The target is a bacterial S1 motif domain-containing protein.

Target sequence: MGPGGRVINEIIKECVVSIEVEDTGKIFVTAEKEEAAKKAISWIKNITREVKVGEIFQGKVKKILDFGAFVEIFPGQEGLVHISQLAPFRVERVEDIVKVGDIVPVKVISIDEQGRINLSLKAAKEKSK

Starting nanobody, numbered sequentially along the chain: QVKLQQSGGGLVQPGGSLRLSCAASESISSFDSMGWYRQAPGNQRELVATIDGIGDANYADSVKGRFTISRDNAKNTVYLQMNNLEPGDTAVYYCNLAVAPSSDDVYQYWGQGTQVTVSS

Here is the predicted structure of the unmutated complex.
Amino acid sequence: MGPGGRVINEIIKECVVSIEVEDTGKIFVTAEKEEAAKKAISWIKNITREVKVGEIFQGKVKKILDFGAFVEIFPGQEGLVHISQLAPFRVERVEDIVKVGDIVPVKVISIDEQGRINLSLKAAKEKSK
Amino acid sequence: QVKLQQSGGGLVQPGGSLRLSCAASESISSFDSMGWYRQAPGNQRELVATIDGIGDANYADSVKGRFTISRDNAKNTVYLQMNNLEPGDTAVYYCNLAVAPSSDDVYQYWGQGTQVTVSS
């Protein structure tokens, strides 16, 4: 688990599970409760699905803030669309462009060192070569 | 906790310029949103400008073309260059840092405020 080793420890701690990673890439999750194991497995699957810069998703808007909107791109994974990324024109308020529950195209424009995903609605709608 | 230290501001004549600065006590990630808000007496705090981690900015209509936001991540600092100031720009200006690891964990930090007064 290269950059994910710190995240694996976080999953162990928060979900109260045991995680074993084999050289083959197989991951075993052990817990006393099924829900804890299920939560840990879901978290691991989301982490191990490599989200790459440039990917486009049909995401569901989860939350509106003054400076942007959180968009769920698949279960357990979300990113932030900054207000500057909602449209190619100036946007006065985030809620003028999107509403909670909307399904919108979003493009991954960056991922930081902690795996946080920056999304762009305007970039997803651009034709680029 | 992150602390934001603002500087700049003051009294200026219409048409004048000011530059506001805001330094964060900790490193600013490219994911973090930075911006400037302002509040005149009796009004709600309003967004003036924001800048995302890749350098794209958004401005209120009232300041577009006159104000420029920029960030220097090496200095953990955001700037607001204010040109061609008008009496309507008179307000206390607040620096904002938004750290939002997830939709459930949104933290906002505010600077102490800087008075800008544009008087004829």
């Amino acid at each position: 688990m290269g950059p994910g080793g710190r995240v694996i420890n976080e999953i162990i701690k928060e979900c109260v599970v045991s995680i074993e990673v084999e050289d083959t890439g197989k991951i075993f999750v052990t817990a006393e409760k099924e829900e804890a194991a299920k939560k840990a497995i879901s978290w691991i699957k989301n982490i191990t699905r490599e989200v790459k810069v440039g990917e486009i998703f049909q995401g569901k808007v989860k939350k509106i803030l003054d400076f942007g909107a959180f968009v769920e791109i698949f279960p357990g994974q979300e990113g932030l669309v900054h207000i500057s990324q909602l449209a190619p024109f100036r946007v006065e308020r985030v809620e003028d462009i999107v509403k909670v529950g909307d399904i919108v195209p979003v493009k991954v424009i960056s991922i930081d060192e902690q795996g946080r995903i920056n999304l762009s609605l305007k970039a997803a709608k651009e034709k680029s070569k | 906790q992150v602390k934001l230290q603002q500087s700049g501001g003051g009294l200026v004549q219409p048409g004048g310029s000011l530059r506001l600065s805001c330094a964060a006590s900790e490193s600013i990630s490219s994911f973090d949103s930075m911006g400037w808000y302002r509040q005149a007496p009796g009004n709600q705090r309003e967004l003036v400008a924001t800048i995302d981690g890749i350098g794209d900015a958004n401005y209120a209509d009232s300041v577009k073309g006159r104000f420029t936001i920029s960030r220097d991540n090496a200095k953990n600092t955001v700037y607001l260059q204010m040109n061609n100031l008008e009496p309507g720009d008179t307000a206390v200006y607040y620096c904002n840092l938004a750290v939002a690891p997830s939709s459930d964990d949104v933290y906002q930090y505010w600077g102490q405020g800087t008075q800008v007064t544009v008087s004829s």

All structures and binding outcomes described here are computed predictions, and none has been measured.

## Candidate 1: F31Y

F31Y leaves predicted affinity essentially unchanged. The swap adds a hydroxyl to an aromatic ring in CDR1, but neither ring keeps a steady hold on the target. Backbone hydrogen bonds appear from binder S30 to target R116 and from binder D56 to target S84, with no net benefit. The starting design remains the reference.

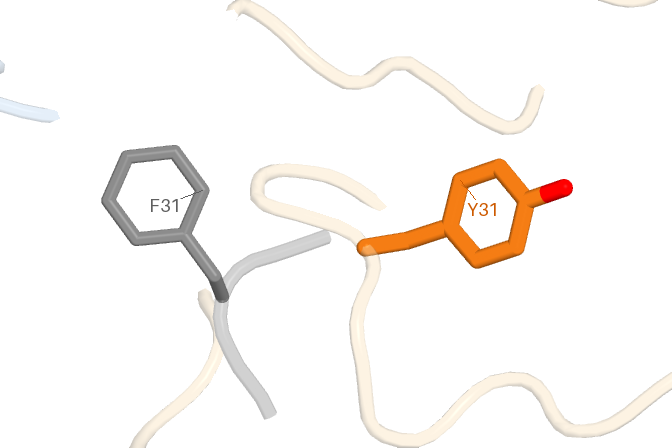
F31Y, with the old binder laid onto the new pose and no target residue near enough to draw; close-ups show old side chains gray, new ones orange and target residues blue. In every panel, a dashed line is a polar contact in that particular model; the description keeps to bonds found in a majority of the models.

## Candidate 2: S102N/V106I

Predicted affinity holds level with S102N/V106I, and neither CDR3 swap is kept. Binder residue 102 only grazes target F70 and E78 in either form. The longer I106 retains valine's contacts with target L65 and F67 and also reaches K63. Elsewhere, binder D61 loses its salt bridge to target R90, which may offset the added contact.

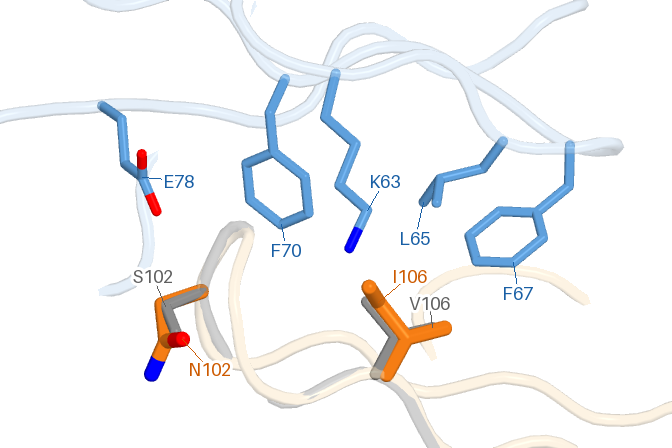
S102N/V106I beside target K63, L65, F67, F70 and E78.

## Candidate 3: D52P/S103Y

D52P/S103Y brings a large predicted loss. In the reference, binder D52 in CDR2 rests on target H82 and hydrogen-bonds to S84 and Q85, while binder S103 in CDR3 bonds to target K63 and E78. The candidate cannot be placed reliably. Proline may distort CDR2, or tyrosine may crowd the serine's site, but their effects cannot be separated.

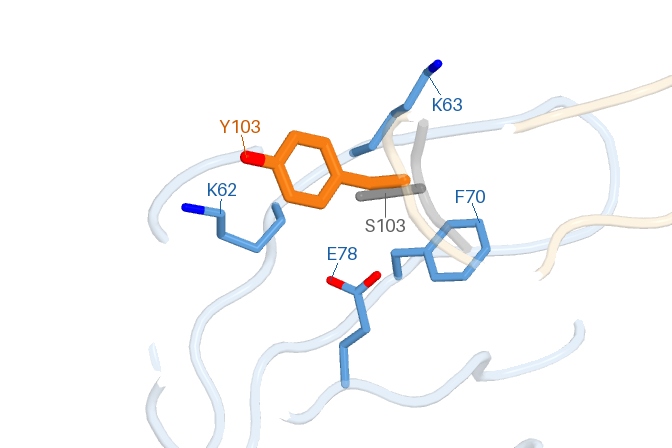
S103Y with target K62, K63, F70 and E78.

## Candidate 4: S30G/D52L

With S30G/D52L, predicted affinity rises. In CDR1, G30 makes a backbone hydrogen bond to target R116, where serine had no lasting contact. Binder L52 trades aspartate's hydrogen bonds for packing against target H82, I83 and S84, and neighbouring binder I54 settles onto target H82 and Q85.

This patch may prefer a nonpolar side chain to a charge that must shed water, enough to outweigh hydrogen bonds lost at binder S33 and N58. Neither swap is tested alone, so they share the credit and both enter the new reference.

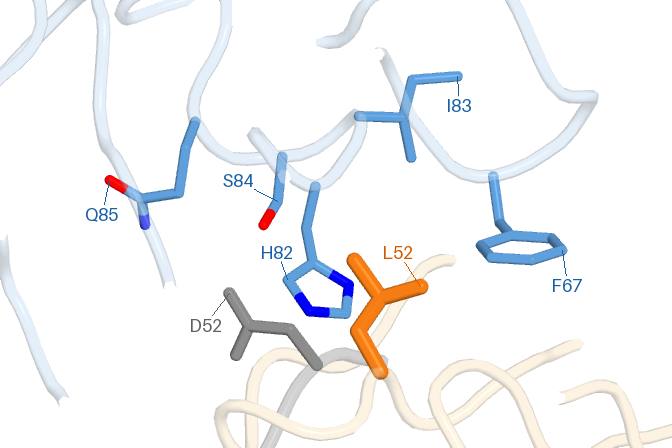
D52L among target F67, H82, I83, S84 and Q85.

## Candidate 5: S103G

S103G makes predicted affinity fall sharply. Glycine preserves the backbone hydrogen bonds to target K63 and E78, but gives up the hydroxyl's bond to E78 and the packing against K63 and F70. The serine side chain therefore seems valuable in itself, though glycine may also make CDR3 more flexible and costlier to order.

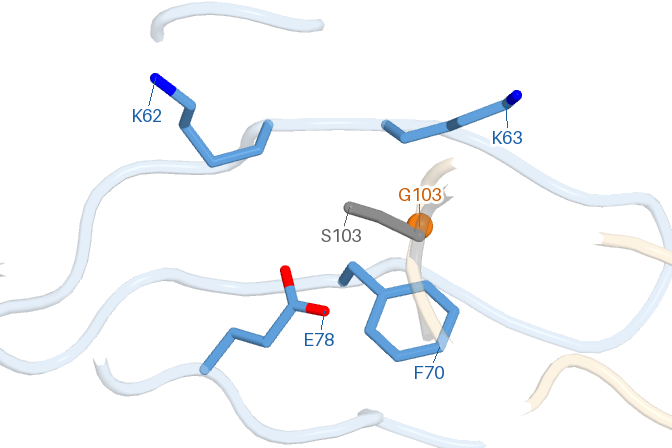
S103G beside target K62, K63, F70 and E78.

## Candidate 6: F31D

A large predicted loss follows F31D, and no dependable binding arrangement emerges. Binder F31 has no stable target contact in the reference, so lost contacts do not explain the result. The ring may support the shape of CDR1, or a second negative charge beside binder D32 may disturb the loop.

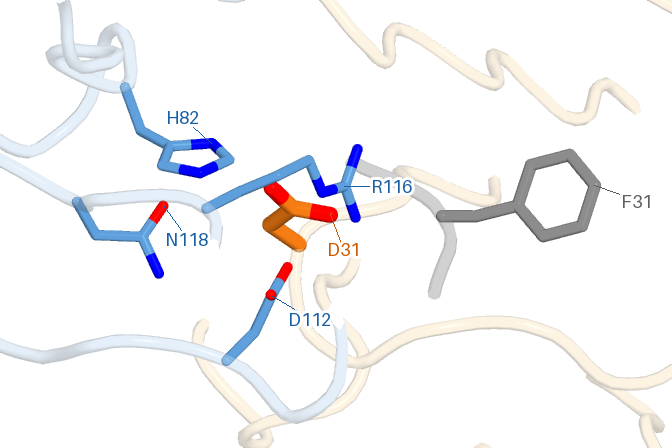
F31D laid onto the earlier design's pose, with target H82, D112, R116 and N118.

## Candidate 7: I54N/A98M

Predicted affinity falls with I54N/A98M. Binder I54 lies against target H82, Q85 and N118, whereas the polar asparagine keeps only H82. In CDR3, M98 meets target F67 as alanine did. The binder shifts, losing the bond from its G30 to target R116. Reduced packing at 54 and extra bulk at 98 are both plausible causes.

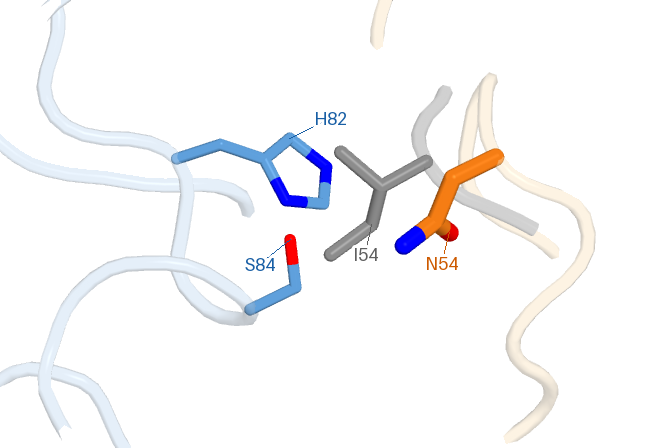
I54N near target H82 and S84, with the old binder laid onto the new pose.

## Candidate 8: F31N/I54L

F31N/I54L gives a predicted loss. Unlike phenylalanine, binder N31 engages the target, touching D112 and R116 and hydrogen-bonding to N118 and the R116 backbone. However, binder L54 loses all of isoleucine's contacts, and in the shifted complex binder D32 leaves target F67 and L80. The new polar bonds apparently fail to repay the lost packing, and isoleucine's branching may matter as well as its hydrophobicity.

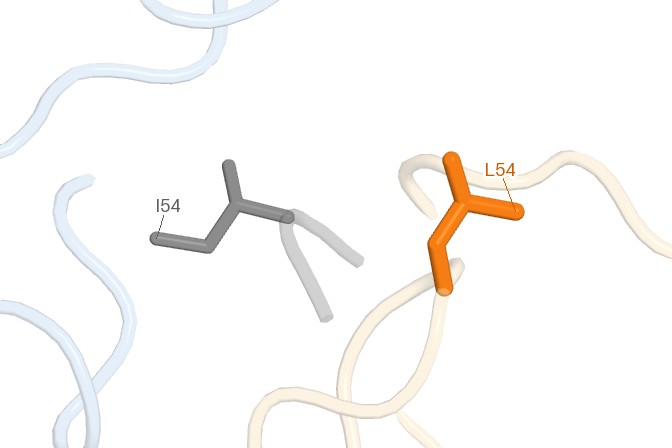
I54L, with the old binder laid onto the new pose and no target residue close enough to show.

## Candidate 9: F31Y/A98P

For F31Y/A98P, predicted affinity falls steeply, and the binder's placement is uncertain. In the reference, binder A98 sits against target F67 while binder F31 has no steady partner. F31Y was neutral in the starting design, so suspicion rests on proline, which restricts the backbone and removes an amide hydrogen, although A98P is not tested alone.

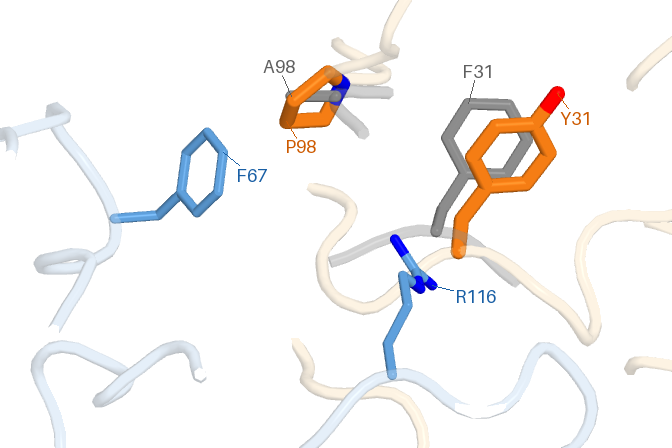
F31Y/A98P laid onto the earlier design's pose, with target F67 and R116.

## Candidate 10: S103L

The result of S103L is a predicted loss. Leucine spreads across target K62, K63, F70 and E78 and keeps the backbone bond to K63, but hydrogen bonding to E78 disappears. The salt bridge from binder D61 to target R90 also goes. Together with S103G, this suggests that the serine hydroxyl supplies something broader packing cannot replace.

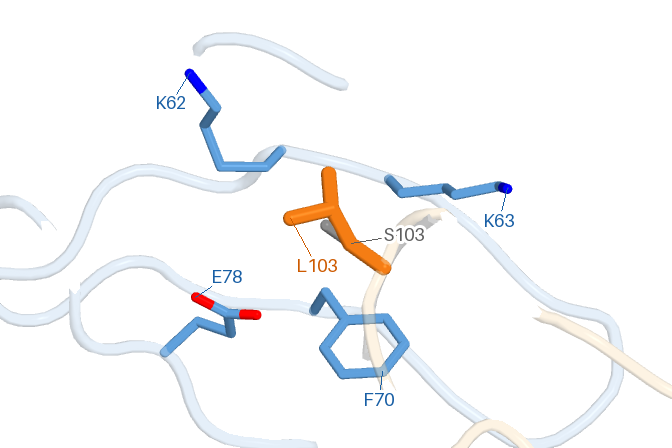
S103L against target K62, K63, F70 and E78.

## Candidate 11: N58E

N58E yields a predicted gain. At this CDR2 position, asparagine only brushes target I83 and R90, while the longer glutamate rests against target S84. Its negative charge may also suit the nearby target R90, but it forms no modelled salt bridge. E58 joins G30 and L52 in the reference.

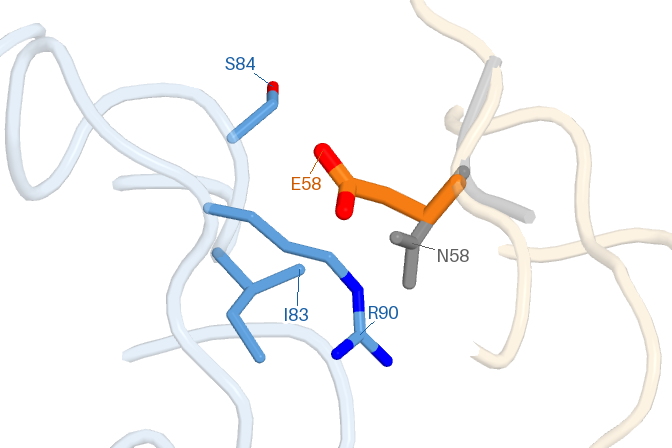
N58E with target I83, S84 and R90.

## Candidate 12: D32I/G53W

Predicted affinity falls far below the reference with D32I/G53W, which produces no trustworthy complex. Binder D32 in CDR1 normally forms a salt bridge with target R116, contacts F67 and L80, and makes a backbone bond to H82. Isoleucine cannot supply that charge. Binder G53 just skims target H82, and tryptophan may not fit there. Either swap could be responsible.

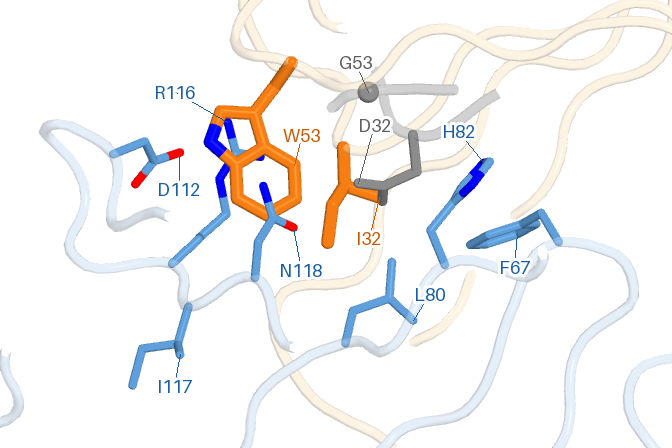
D32I/G53W among target F67, L80, H82, R116 and N118.

## Candidate 13: D32S/A100Q

D32S/A100Q causes a heavy predicted loss, leaving the binding mode unresolved. Serine keeps binder position 32 polar but cannot form the salt bridge to target R116. In CDR3, A100 fits against target F67 and F70 and makes a backbone bond to R116, and glutamine may be too long and polar for that aromatic surface. Neither effect is isolated.

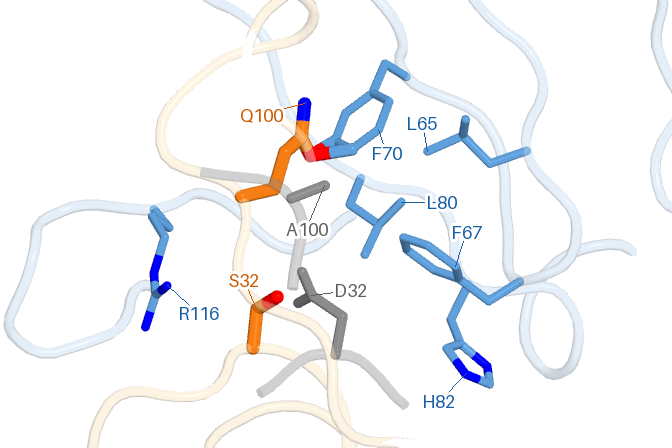
D32S/A100Q with target L65, F67, F70, L80, H82 and R116.

## Candidate 14: I54V/D56I

Under I54V/D56I, predicted affinity falls markedly. The shorter binder V54 loses target H82, Q85 and N118 and scarcely reaches S110. Binder I56 cannot reproduce aspartate's hydrogen bonds to target S84 and Q85, and the bond from binder G30 to target R116 is lost too. Together the swaps appear to loosen both the nonpolar and the polar grip of CDR2.

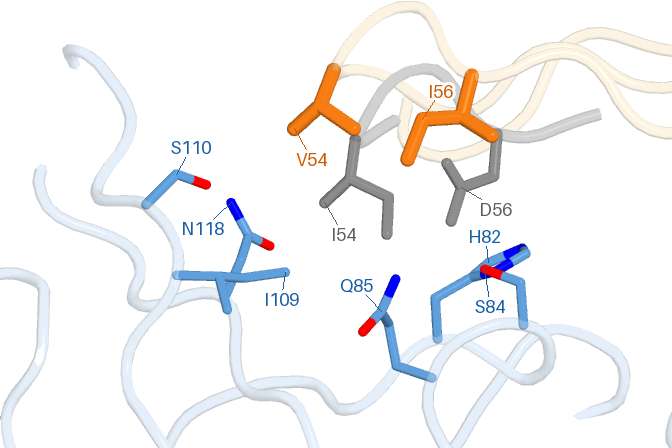
I54V/D56I near target H82, S84, Q85, I109, S110 and N118.

## Candidate 15: L52H/D56S

L52H/D56S leads to a large predicted loss. Binder L52 no longer covers target H82, I83 and S84 once it becomes histidine, and binder S56 lacks aspartate's bonds to target S84 and Q85. The nanobody docks differently, with neither new residue in sustained contact. Polarity alone seems insufficient here, though the blame cannot be divided between the swaps.

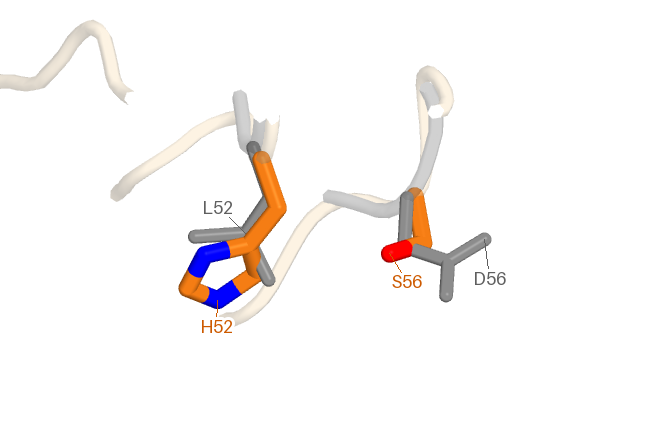
L52H/D56S, with the old binder laid onto the new pose and no target residue within drawing range.

## The best design

The best design is candidate 11, carrying S30G/D52L/N58E. Its predicted gain over the start is large, and its interface is modelled with moderate confidence.

Final sequence: QVKLQQSGGGLVQPGGSLRLSCAASESISGFDSMGWYRQAPGNQRELVATILGIGDAEYADSVKGRFTISRDNAKNTVYLQMNNLEPGDTAVYYCNLAVAPSSDDVYQYWGQGTQVTVSS

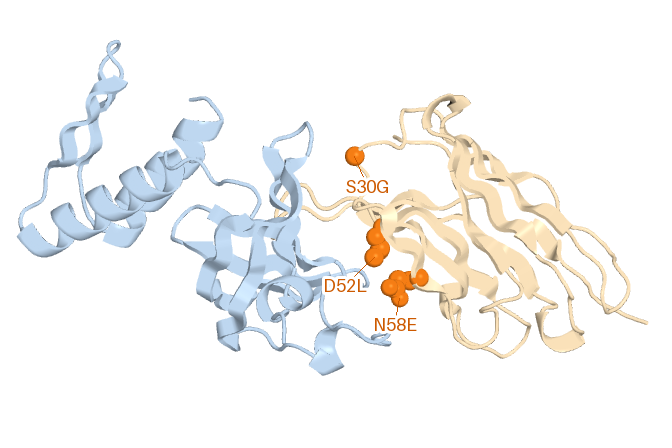
The whole final complex, with the target pale blue, the binder pale orange and side chains that differ from the start as orange spheres.

## What this target wants

Along target H82 to Q85, the predictions favor a CDR2 that combines aliphatic and acidic side chains. Binder L52 and I54 provide packing, D56 provides hydrogen bonds, and E58 leans on target S84. Only E58 has its benefit shown in isolation. Nearby, target R90 takes a backbone bond from binder Y59 and a salt bridge from framework D61.

At target R116, the favored arrangement is an acidic binder D32 supported by backbone bonds from binder G30 and A100. The hydrophobic surface of target L65, F67 and F70 is met by compact binder residues: S33, A98, A100 and V106. Beside target K63 and E78, binder position 103 does best as serine, probably for its hydroxyl, since glycine and leucine each lower predicted affinity.

The predictions argue directly against those replacements and against aspartate at binder position 31, where tyrosine is tolerated in the starting design. Less certainly, because the swaps come in pairs, they discourage removing the binder's acids at 32 and 56, replacing I54, placing histidine at 52 or proline at 52 or 98, and adding bulk at 53, 98 or 100.